# Nanobody substitutions against a bacterial dUTPase

Target, bacterial deoxyuridine 5'-triphosphate nucleotidohydrolase (dUTPase): MAGSLRTGIWRIGKIEAPLPEYMTSGAAGVDLCAAIAQPLEISPRERVLVSTGLGVAVPPGFEGQVRPRSGLAVRSGITVLNSPGTIDSDYRGELRVALVNLGGESVMIEPLERIAQLVVTPVVQVVWDLLRTGADDLPIGETTERGAGGFGHTGRKTDRIPD

Starting nanobody (VHH): QVQLVESGGGSVQAGGSLRLSCAASGYTLSTLVTGWFRQAPGKEREGVAALNAGEGLTYYADSVKGRFTVSLDNAKNTVYLQMNSLKPEDTALYYCAAIRAVGIVTADEEDYDYWGQGTQVTVSA

The predicted pose of the binder on its target:
Amino acid sequence: MAGSLRTGIWRIGKIEAPLPEYMTSGAAGVDLCAAIAQPLEISPRERVLVSTGLGVAVPPGFEGQVRPRSGLAVRSGITVLNSPGTIDSDYRGELRVALVNLGGESVMIEPLERIAQLVVTPVVQVVWDLLRTGADDLPIGETTERGAGGFGHTGRKTDRIPD
Amino acid sequence: QVQLVESGGGSVQAGGSLRLSCAASGYTLSTLVTGWFRQAPGKEREGVAALNAGEGLTYYADSVKGRFTVSLDNAKNTVYLQMNSLKPEDTALYYCAAIRAVGIVTADEEDYDYWGQGTQVTVSA
């Protein structure tokens, strides 16, 4: 099946969460549900590690990323603390979601509510070539026009304000 | 703010028993996952027991299973570690730890946010 990746999934624990599905044909991720027995209250600035009841065997050459659900983030201020939470291809533990409430009010999470999404994406491992550096701390032989220019490097007009 | 205070450590002969206590303030332990960790001299800290009392989940390391029991007293907001049939190898500084977590019991110290200062247990041959 073109464009799909066969990926092992198994259940962990007592609470049976639904298997994640793409909600639309264009969805980038599948939703992860809270595998909890009782409603969970998350106070402002509180963080809670939440069970998904699932393990996933991400194939070699890929990583899993645990990301916030946009609706939960926008409406309630609930996000994933370590987003994107990386799931290595050799990880066989439970997918767990570290939720944090960045909103001003307490939020209730119901059993089996969708609390995060999982995106599986290609990834490459680096093999380092250790470069020598010059007196300017730039790499010898791999310089660019940007150089060490970072945030805002190309960003503003200085000599024309005000016109 | 959660504060955890361990007590009940001391010296005992091999084969004896001790009960460690972890009293909490600032949060109700029945809503947390509590773990017991130990560090022997020159060794890395290891998880020995954990309790998710609200969901009835427990963990025991193989080295202590059948000898150690973890429990919660809700009225005193205190977790206990009952240690029976103690061995010299159980000699260590014992820590209580807690994390706000749901659906989980864990012995991985990197998961835990709140830590006590530790109580010493010494088991003589």

The site comprised target strand residues Leu40, Glu41, Glu46 through Ser51 and Arg96, with loop residues Ala35 through Pro39 and Glu94. Numbering is sequential along each chain and follows no antibody scheme. All structures and rankings here were computed, and none has been checked by experiment.

The starting nanobody docked mainly through CDR3. Its Arg100 and Val102 made backbone hydrogen bonds along the target strand carrying Leu49 and Ser51, while Ile99, Ala101 and Ile104 packed on target Leu49. Binder Arg100, Asp111 and Asp113 formed salt bridges with target Glu46, Arg96 and Arg47, respectively. Each variant was made from the current lead, initially this design, and compared with it. Substitutions always refer to the binder.

## Gly103Arg

Gly103Arg ranked far worse than the starting design. This CDR3 glycine had only grazed target Ala35 and Ser51, and with arginine there the complex could not be modelled confidently. A long, charged side chain probably had no room so close to the target surface.

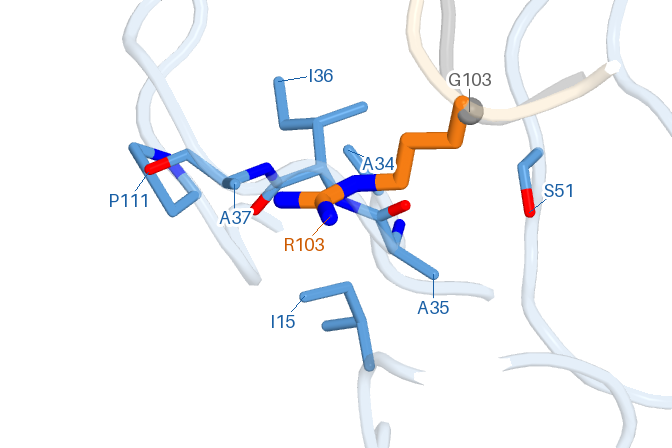
Gly103Arg laid onto the earlier design's pose near target Ala35, Ile36 and Ser51, with the old residue gray, the new one orange and the target's residues blue. Each close-up shows one of several predicted models, with close polar atoms joined by dashes; the description keeps to bonds found in a majority of the models.

## Leu57Pro + Ala101Trp

The calculation strongly disfavored Leu57Pro + Ala101Trp. Leu57 in CDR2 had made no lasting contact, whereas Ala101 in CDR3 had rested on target Leu49. The variant had no reliable placement. Tryptophan may have crowded the paired backbones, or proline may have distorted CDR2, but the two effects could not be separated.

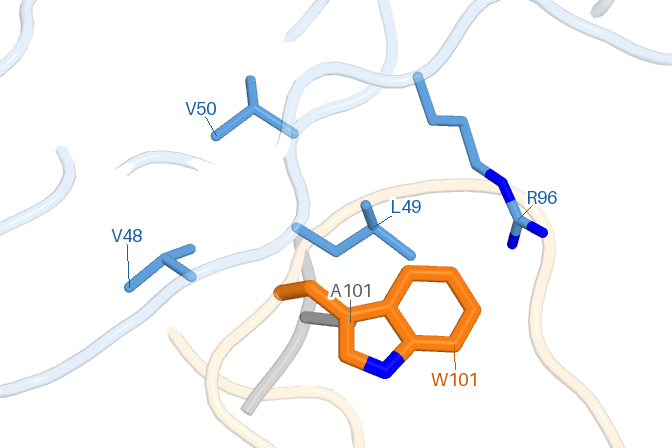
Ala101Trp beside target Val48, Leu49, Val50 and Arg96.

## Glu55Asp + Val102Gln

Glu55Asp + Val102Gln also ranked far worse, leaving the binding mode uncertain. Glu55 in CDR2 had not consistently reached the target, but Val102 had packed on target Ile36 and Leu40. Placing a polar amide against those hydrocarbon side chains is the likelier cause, although neither substitution was tested alone.

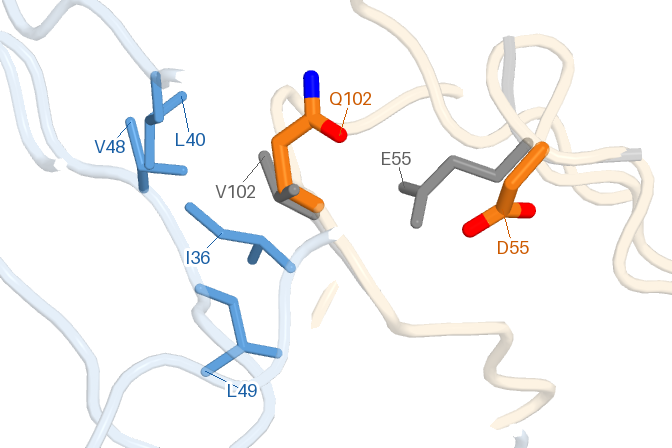
Val102Gln + Glu55Asp, with target Ile36, Leu40, Val48 and Leu49.

## Val102Trp

Val102Trp ranked better and became the current lead. Tryptophan kept valine's packing on target Ile36 and Leu40 and its backbone hydrogen bonds with Leu49 and Ser51, and added a hydrogen bond to the target's Gln38 backbone. Binder Glu55 also gained one to the backbone of target Ala37. The indole appears to suit this spot because it offers a broad nonpolar face together with an NH donor for the adjoining loop.

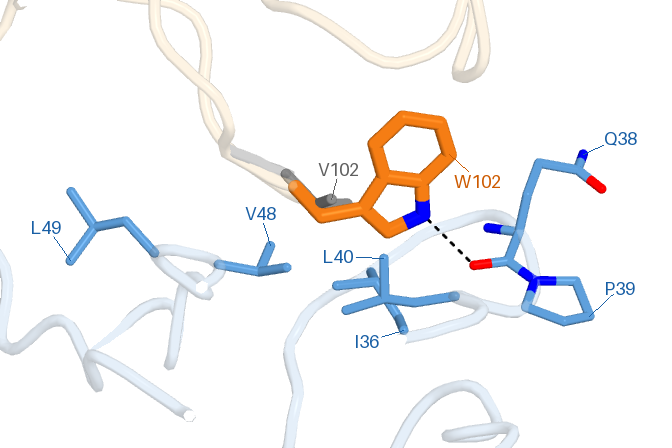
Val102Trp among target Ile36, Gln38, Pro39 and Leu40.

## Tyr27Phe + Arg100Leu

Tyr27Phe + Arg100Leu was heavily disfavored. Tyr27 in CDR1 had hydrogen-bonded to target Glu46. Arg100 had formed a salt bridge with that same glutamate, hydrogen-bonded to the target's Glu41 backbone, packed on Val48 and paired with the Leu49 backbone. Without the hydroxyl and the guanidinium, no dependable complex emerged. Glu46 plausibly needs a polar partner, though the share of each substitution is unknown.

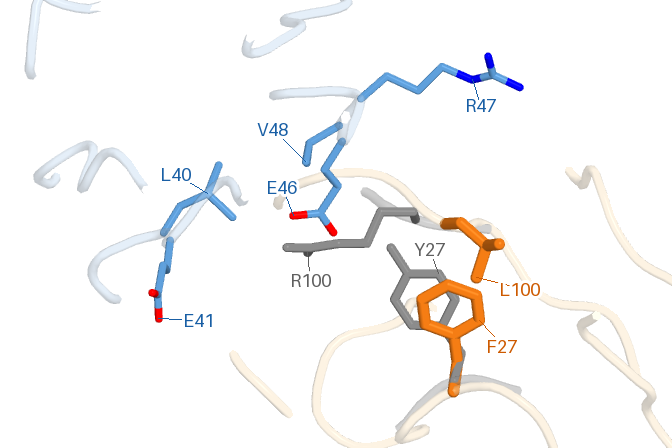
Arg100Leu + Tyr27Phe laid onto the earlier design's pose, near target Glu41, Glu46 and Val48.

## Asp113Trp

The calculation favored Asp113Trp, and it was carried forward alongside Trp102. Although Asp113 in CDR3 had paired with target Arg47 in the starting design, it no longer held a stable contact in the current lead. Tryptophan packed on Arg47. An aromatic ring can lie against an arginine's aliphatic stem or guanidinium group, which may have served better than an unreliable charge pair.

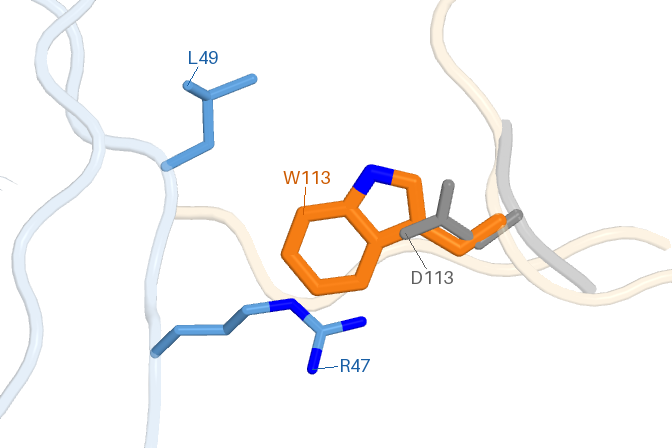
Asp113Trp with target Arg47 and Leu49.

## Ala101Gly + Trp102Val

Ala101Gly + Trp102Val ranked worse. Glycine only brushed target Val48 and Leu49, where alanine had packed on Leu49. Valine retained the core contacts of position 102 but lacked the hydrogen bond to target Gln38, and binder Glu55 lost both its bond to Ala37 and the packing it had by then acquired on Gln38. Binder Asp111 and Trp113 gained packing on target Leu49 and Val48, respectively, which apparently did not compensate.

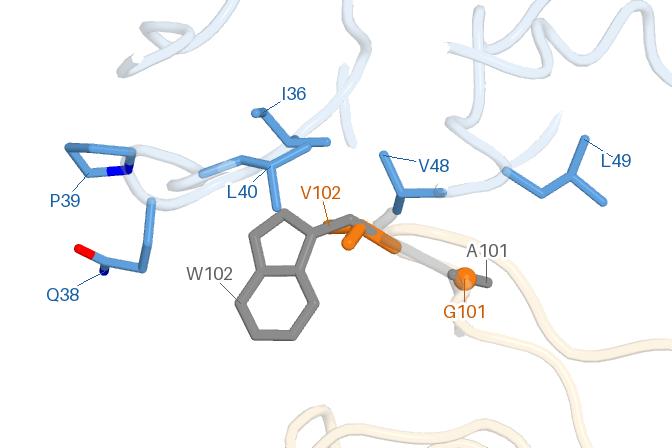
Trp102Val + Ala101Gly, with target Ile36, Gln38, Leu40 and Leu49.

## Ala101Gly

On its own, Ala101Gly ranked far worse. Packing on target Leu49 again dwindled to a light touch on Val48 and Leu49, and binder Glu55 came away from target Gln38. The alanine methyl probably both fills space and restrains a backbone that must pair with the target strand. The contacts do not explain why the penalty was larger here than with valine at 102.

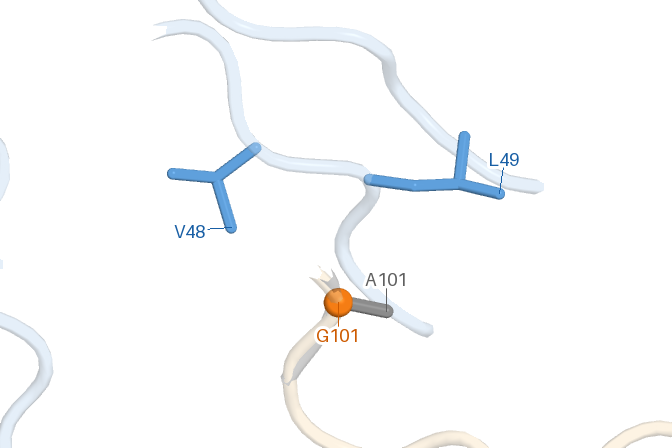
Ala101Gly next to target Val48 and Leu49.

## Gly103Phe

Gly103Phe was strongly disfavored by the calculation. Glycine had skimmed target Ala35, Ile36 and Ser51, and the phenylalanine variant could not be placed with confidence. Since an aromatic ring fared as poorly as arginine, size or backbone geometry seemed a likelier problem than charge.

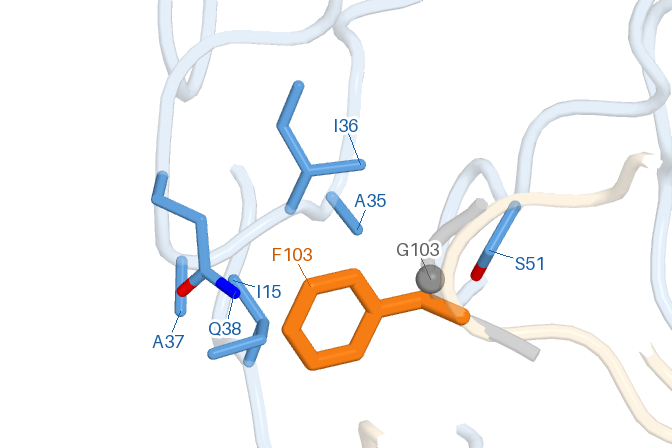
Gly103Phe near target Ala35, Ile36, Ala37 and Ser51.

## Ile99Val + Tyr114Gln

Ile99Val + Tyr114Gln ranked far below the current lead. These CDR3 residues had made only marginal contact, Ile99 with target Leu49 and Tyr114 with target Arg47, and neither replacement engaged the target consistently. Such small losses hardly account for the drop. Both positions lie near the base of CDR3, so one or both may help support the loop's shape.

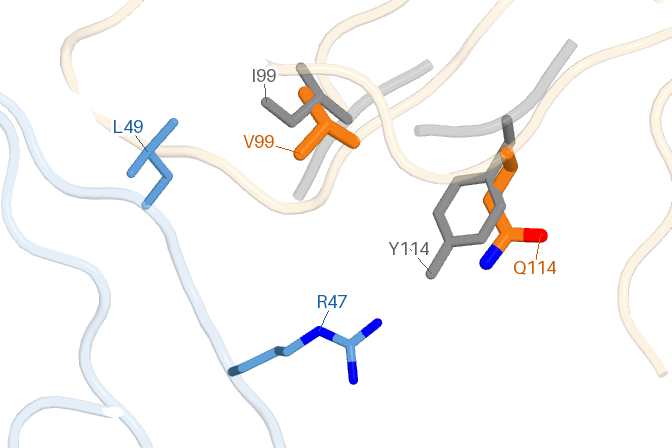
Ile99Val + Tyr114Gln, with target Arg47 and Leu49.

## Ile99Leu

Ile99Leu ranked about the same as the current lead and was not kept. Leucine made the same faint contact with target Leu49 as isoleucine. With size and hydrophobicity preserved, the position of the branch seemed to matter little.

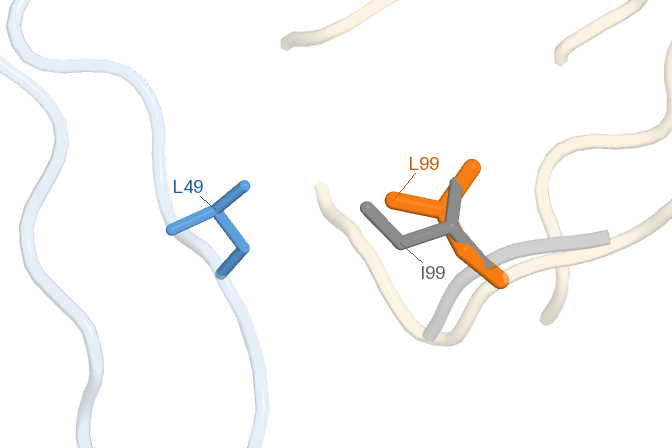
Ile99Leu beside target Leu49.

## Gly103Val

Gly103Val ranked far worse. Unlike glycine, valine packed on target Ile36, and the binder backbone at 102 and 103 gained hydrogen bonds to target Ser51. Binder Asp111 and Trp113 also picked up packing on target Leu49 and Val48. However, Trp102 lost its hydrogen bond to target Gln38, and Glu55 let go of target Ala37 and Gln38. Making room for valine seems to have shifted the binder off that loop, at a cost the new contacts did not repay.

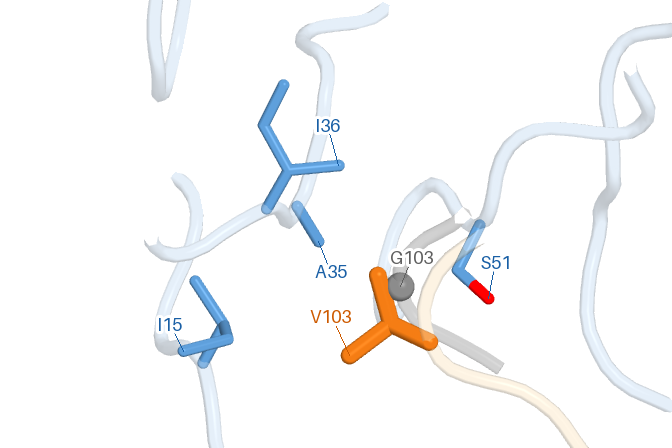
Gly103Val with target Ile15, Ala35, Ile36 and Ser51.

## Ile104Glu

Ile104Glu left the ranking essentially unchanged, so isoleucine stayed. In place of this CDR3 residue's packing on target Leu49, Ser51 and Arg96, glutamate packed on target Gly13 and hydrogen-bonded to the Lys14 backbone, while its own backbone bonded to Ser51. Binder Glu55 moved its packing from target Gln38 to Ile36. The new polar contacts may have roughly offset the lost packing. No salt bridge with target Arg96 appeared.

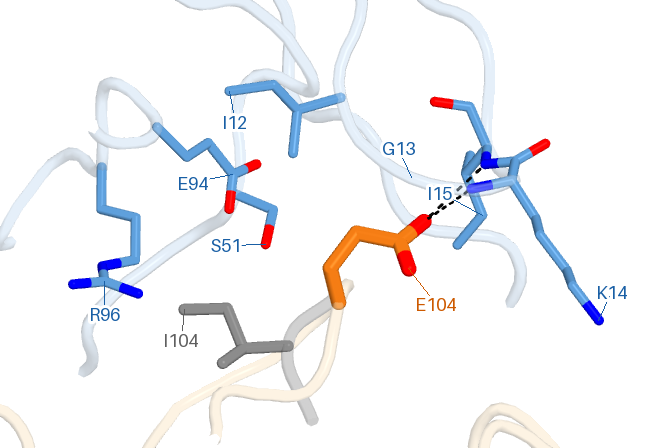
Ile104Glu with target Gly13, Lys14, Ser51 and Arg96.

## Gly103Ile

The calculation disfavored Gly103Ile by a wide margin. Glycine's light contact with target Ala35, Ile36 and Ser51 gave way to a complex with no trustworthy geometry. Every side chain tried here had now ranked far worse, suggesting a tight space, a backbone conformation that suits glycine, or both.

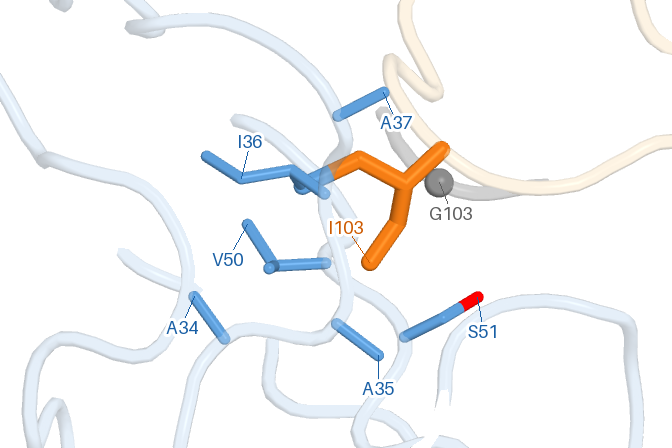
Gly103Ile near target Ala35, Ile36, Val50 and Ser51.

## Ile104Leu + Thr106Lys

Ile104Leu + Thr106Lys ranked level with the current lead and was not adopted. Leucine only grazed target Leu49, Ser51 and Arg96, where isoleucine had packed. Further along CDR3, Thr106 had scarcely reached target Arg96, whereas Lys106 hydrogen-bonded to it through the binder backbone. A small loss and a small gain may have cancelled, or neither may have mattered.

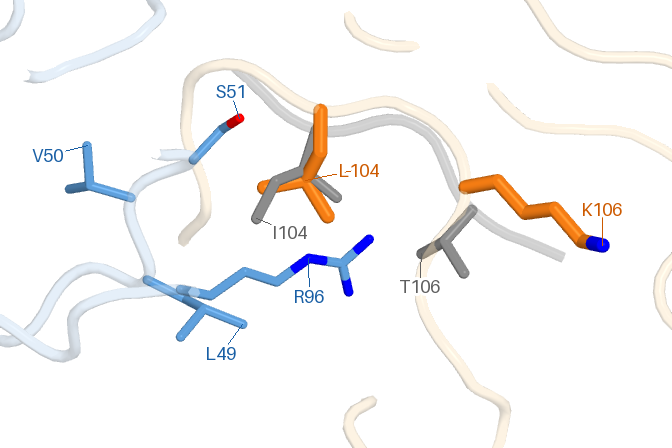
Ile104Leu + Thr106Lys, with target Leu49, Ser51 and Arg96.

## Asp111Tyr

Asp111Tyr ranked worse. The CDR3 aspartate had formed a salt bridge with target Arg96, while tyrosine packed on target Leu49 instead, and binder Glu55 lost its packing on target Gln38. Removing a negative charge near the arginine may have been costly, or the bulky ring may have nudged the binder out of position.

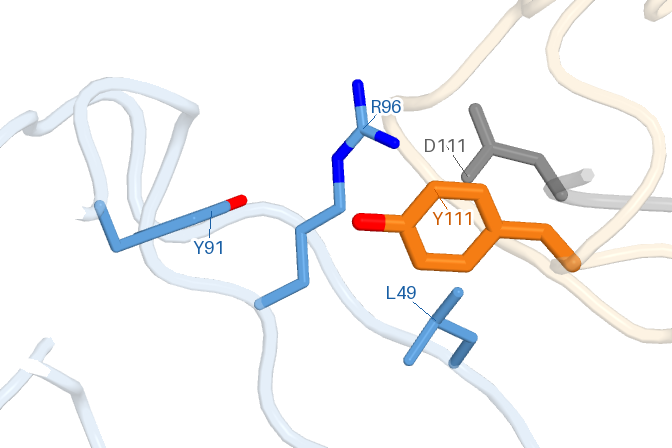
Asp111Tyr with target Leu49, Tyr91 and Arg96.

## Ile99Phe + Ile104Phe

Ile99Phe + Ile104Phe was favored by the calculation and became the current lead. Phe99 remained in slight contact with target Leu49, and Phe104 packed on target Leu49, Ser51 and Arg96, as isoleucine had. The salt bridge from binder Asp111 to target Arg96 disappeared, so that pair was evidently dispensable in this design. The contacts do not explain the gain. A flat ring at 104 might cover its patch better, or one at 99 might brace CDR3, but neither was tested alone.

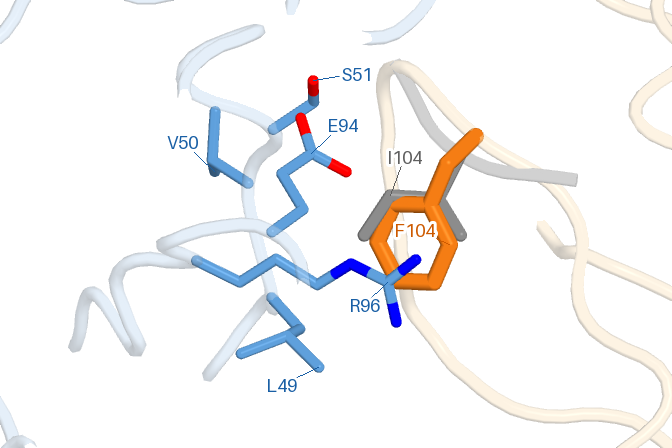
Ile104Phe with target Leu49, Ser51, Glu94 and Arg96.

## Phe104Trp

Phe104Trp ranked worse, and phenylalanine was retained. Tryptophan packed on the same target residues, Leu49, Ser51 and Arg96, while binder Glu55 lost its packing on target Gln38. The larger ring may have displaced the binder slightly without reaching any new partner.

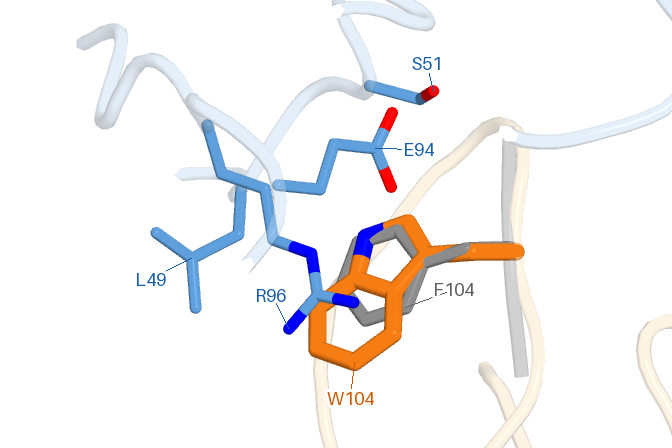
Phe104Trp against target Leu49, Ser51, Glu94 and Arg96.

## The resulting design

The best design carried Ile99Phe + Val102Trp + Ile104Phe + Asp113Trp: QVQLVESGGGSVQAGGSLRLSCAASGYTLSTLVTGWFRQAPGKEREGVAALNAGEGLTYYADSVKGRFTVSLDNAKNTVYLQMNSLKPEDTALYYCAAFRAWGFVTADEEDYWYWGQGTQVTVSA

It ranked far better than the starting nanobody, and its interface was predicted with confidence. All the retained substitutions placed aromatic residues in CDR3, while the backbone pairing with target Leu49 and Ser51 was preserved.

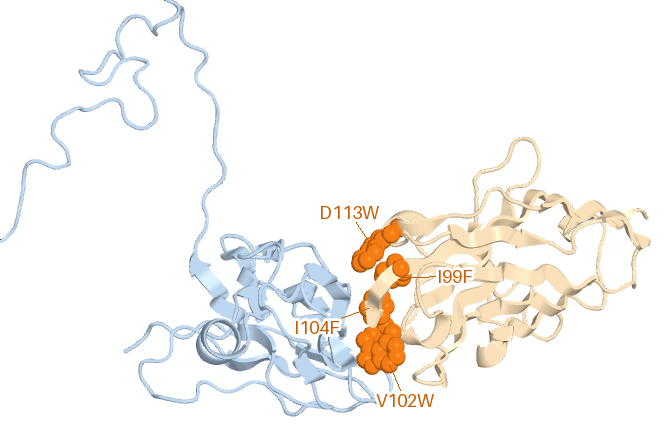
The whole final complex, with the target pale blue, the binder pale orange and the side chains that differ from the start as orange spheres.

## What the predictions favor at this site

The predictions favor a CDR3 that pairs its backbone with the target's Leu49–Ser51 strand, through binder positions 100 and 102. Tryptophan is preferred at 102, where it covers target Ile36 and Leu40 and hydrogen-bonds to the Gln38 backbone, with binder Glu55 holding the same loop. Its neighbors are best left as Ala101, which packs on target Leu49, and Gly103.

Target Glu46 and the Glu41 backbone appear to want hydrogen-bond donors, supplied by binder Tyr27 and Arg100. At target Arg47, packing by binder Trp113 is favored over an aspartate. Position 104 tolerates varied chemistry, with phenylalanine preferred to tryptophan on target Leu49, Ser51 and Arg96. Its advantage over isoleucine was seen only together with Phe99.

The calculations argue against arginine, phenylalanine, valine or isoleucine at binder position 103, glycine at 101 and tyrosine at 111. Tryptophan at 101, glutamine at 102, loss of the donors at 27 and 100, and smaller residues at 99 and 114 also warrant caution, although each was disfavored only as part of a pair of substitutions.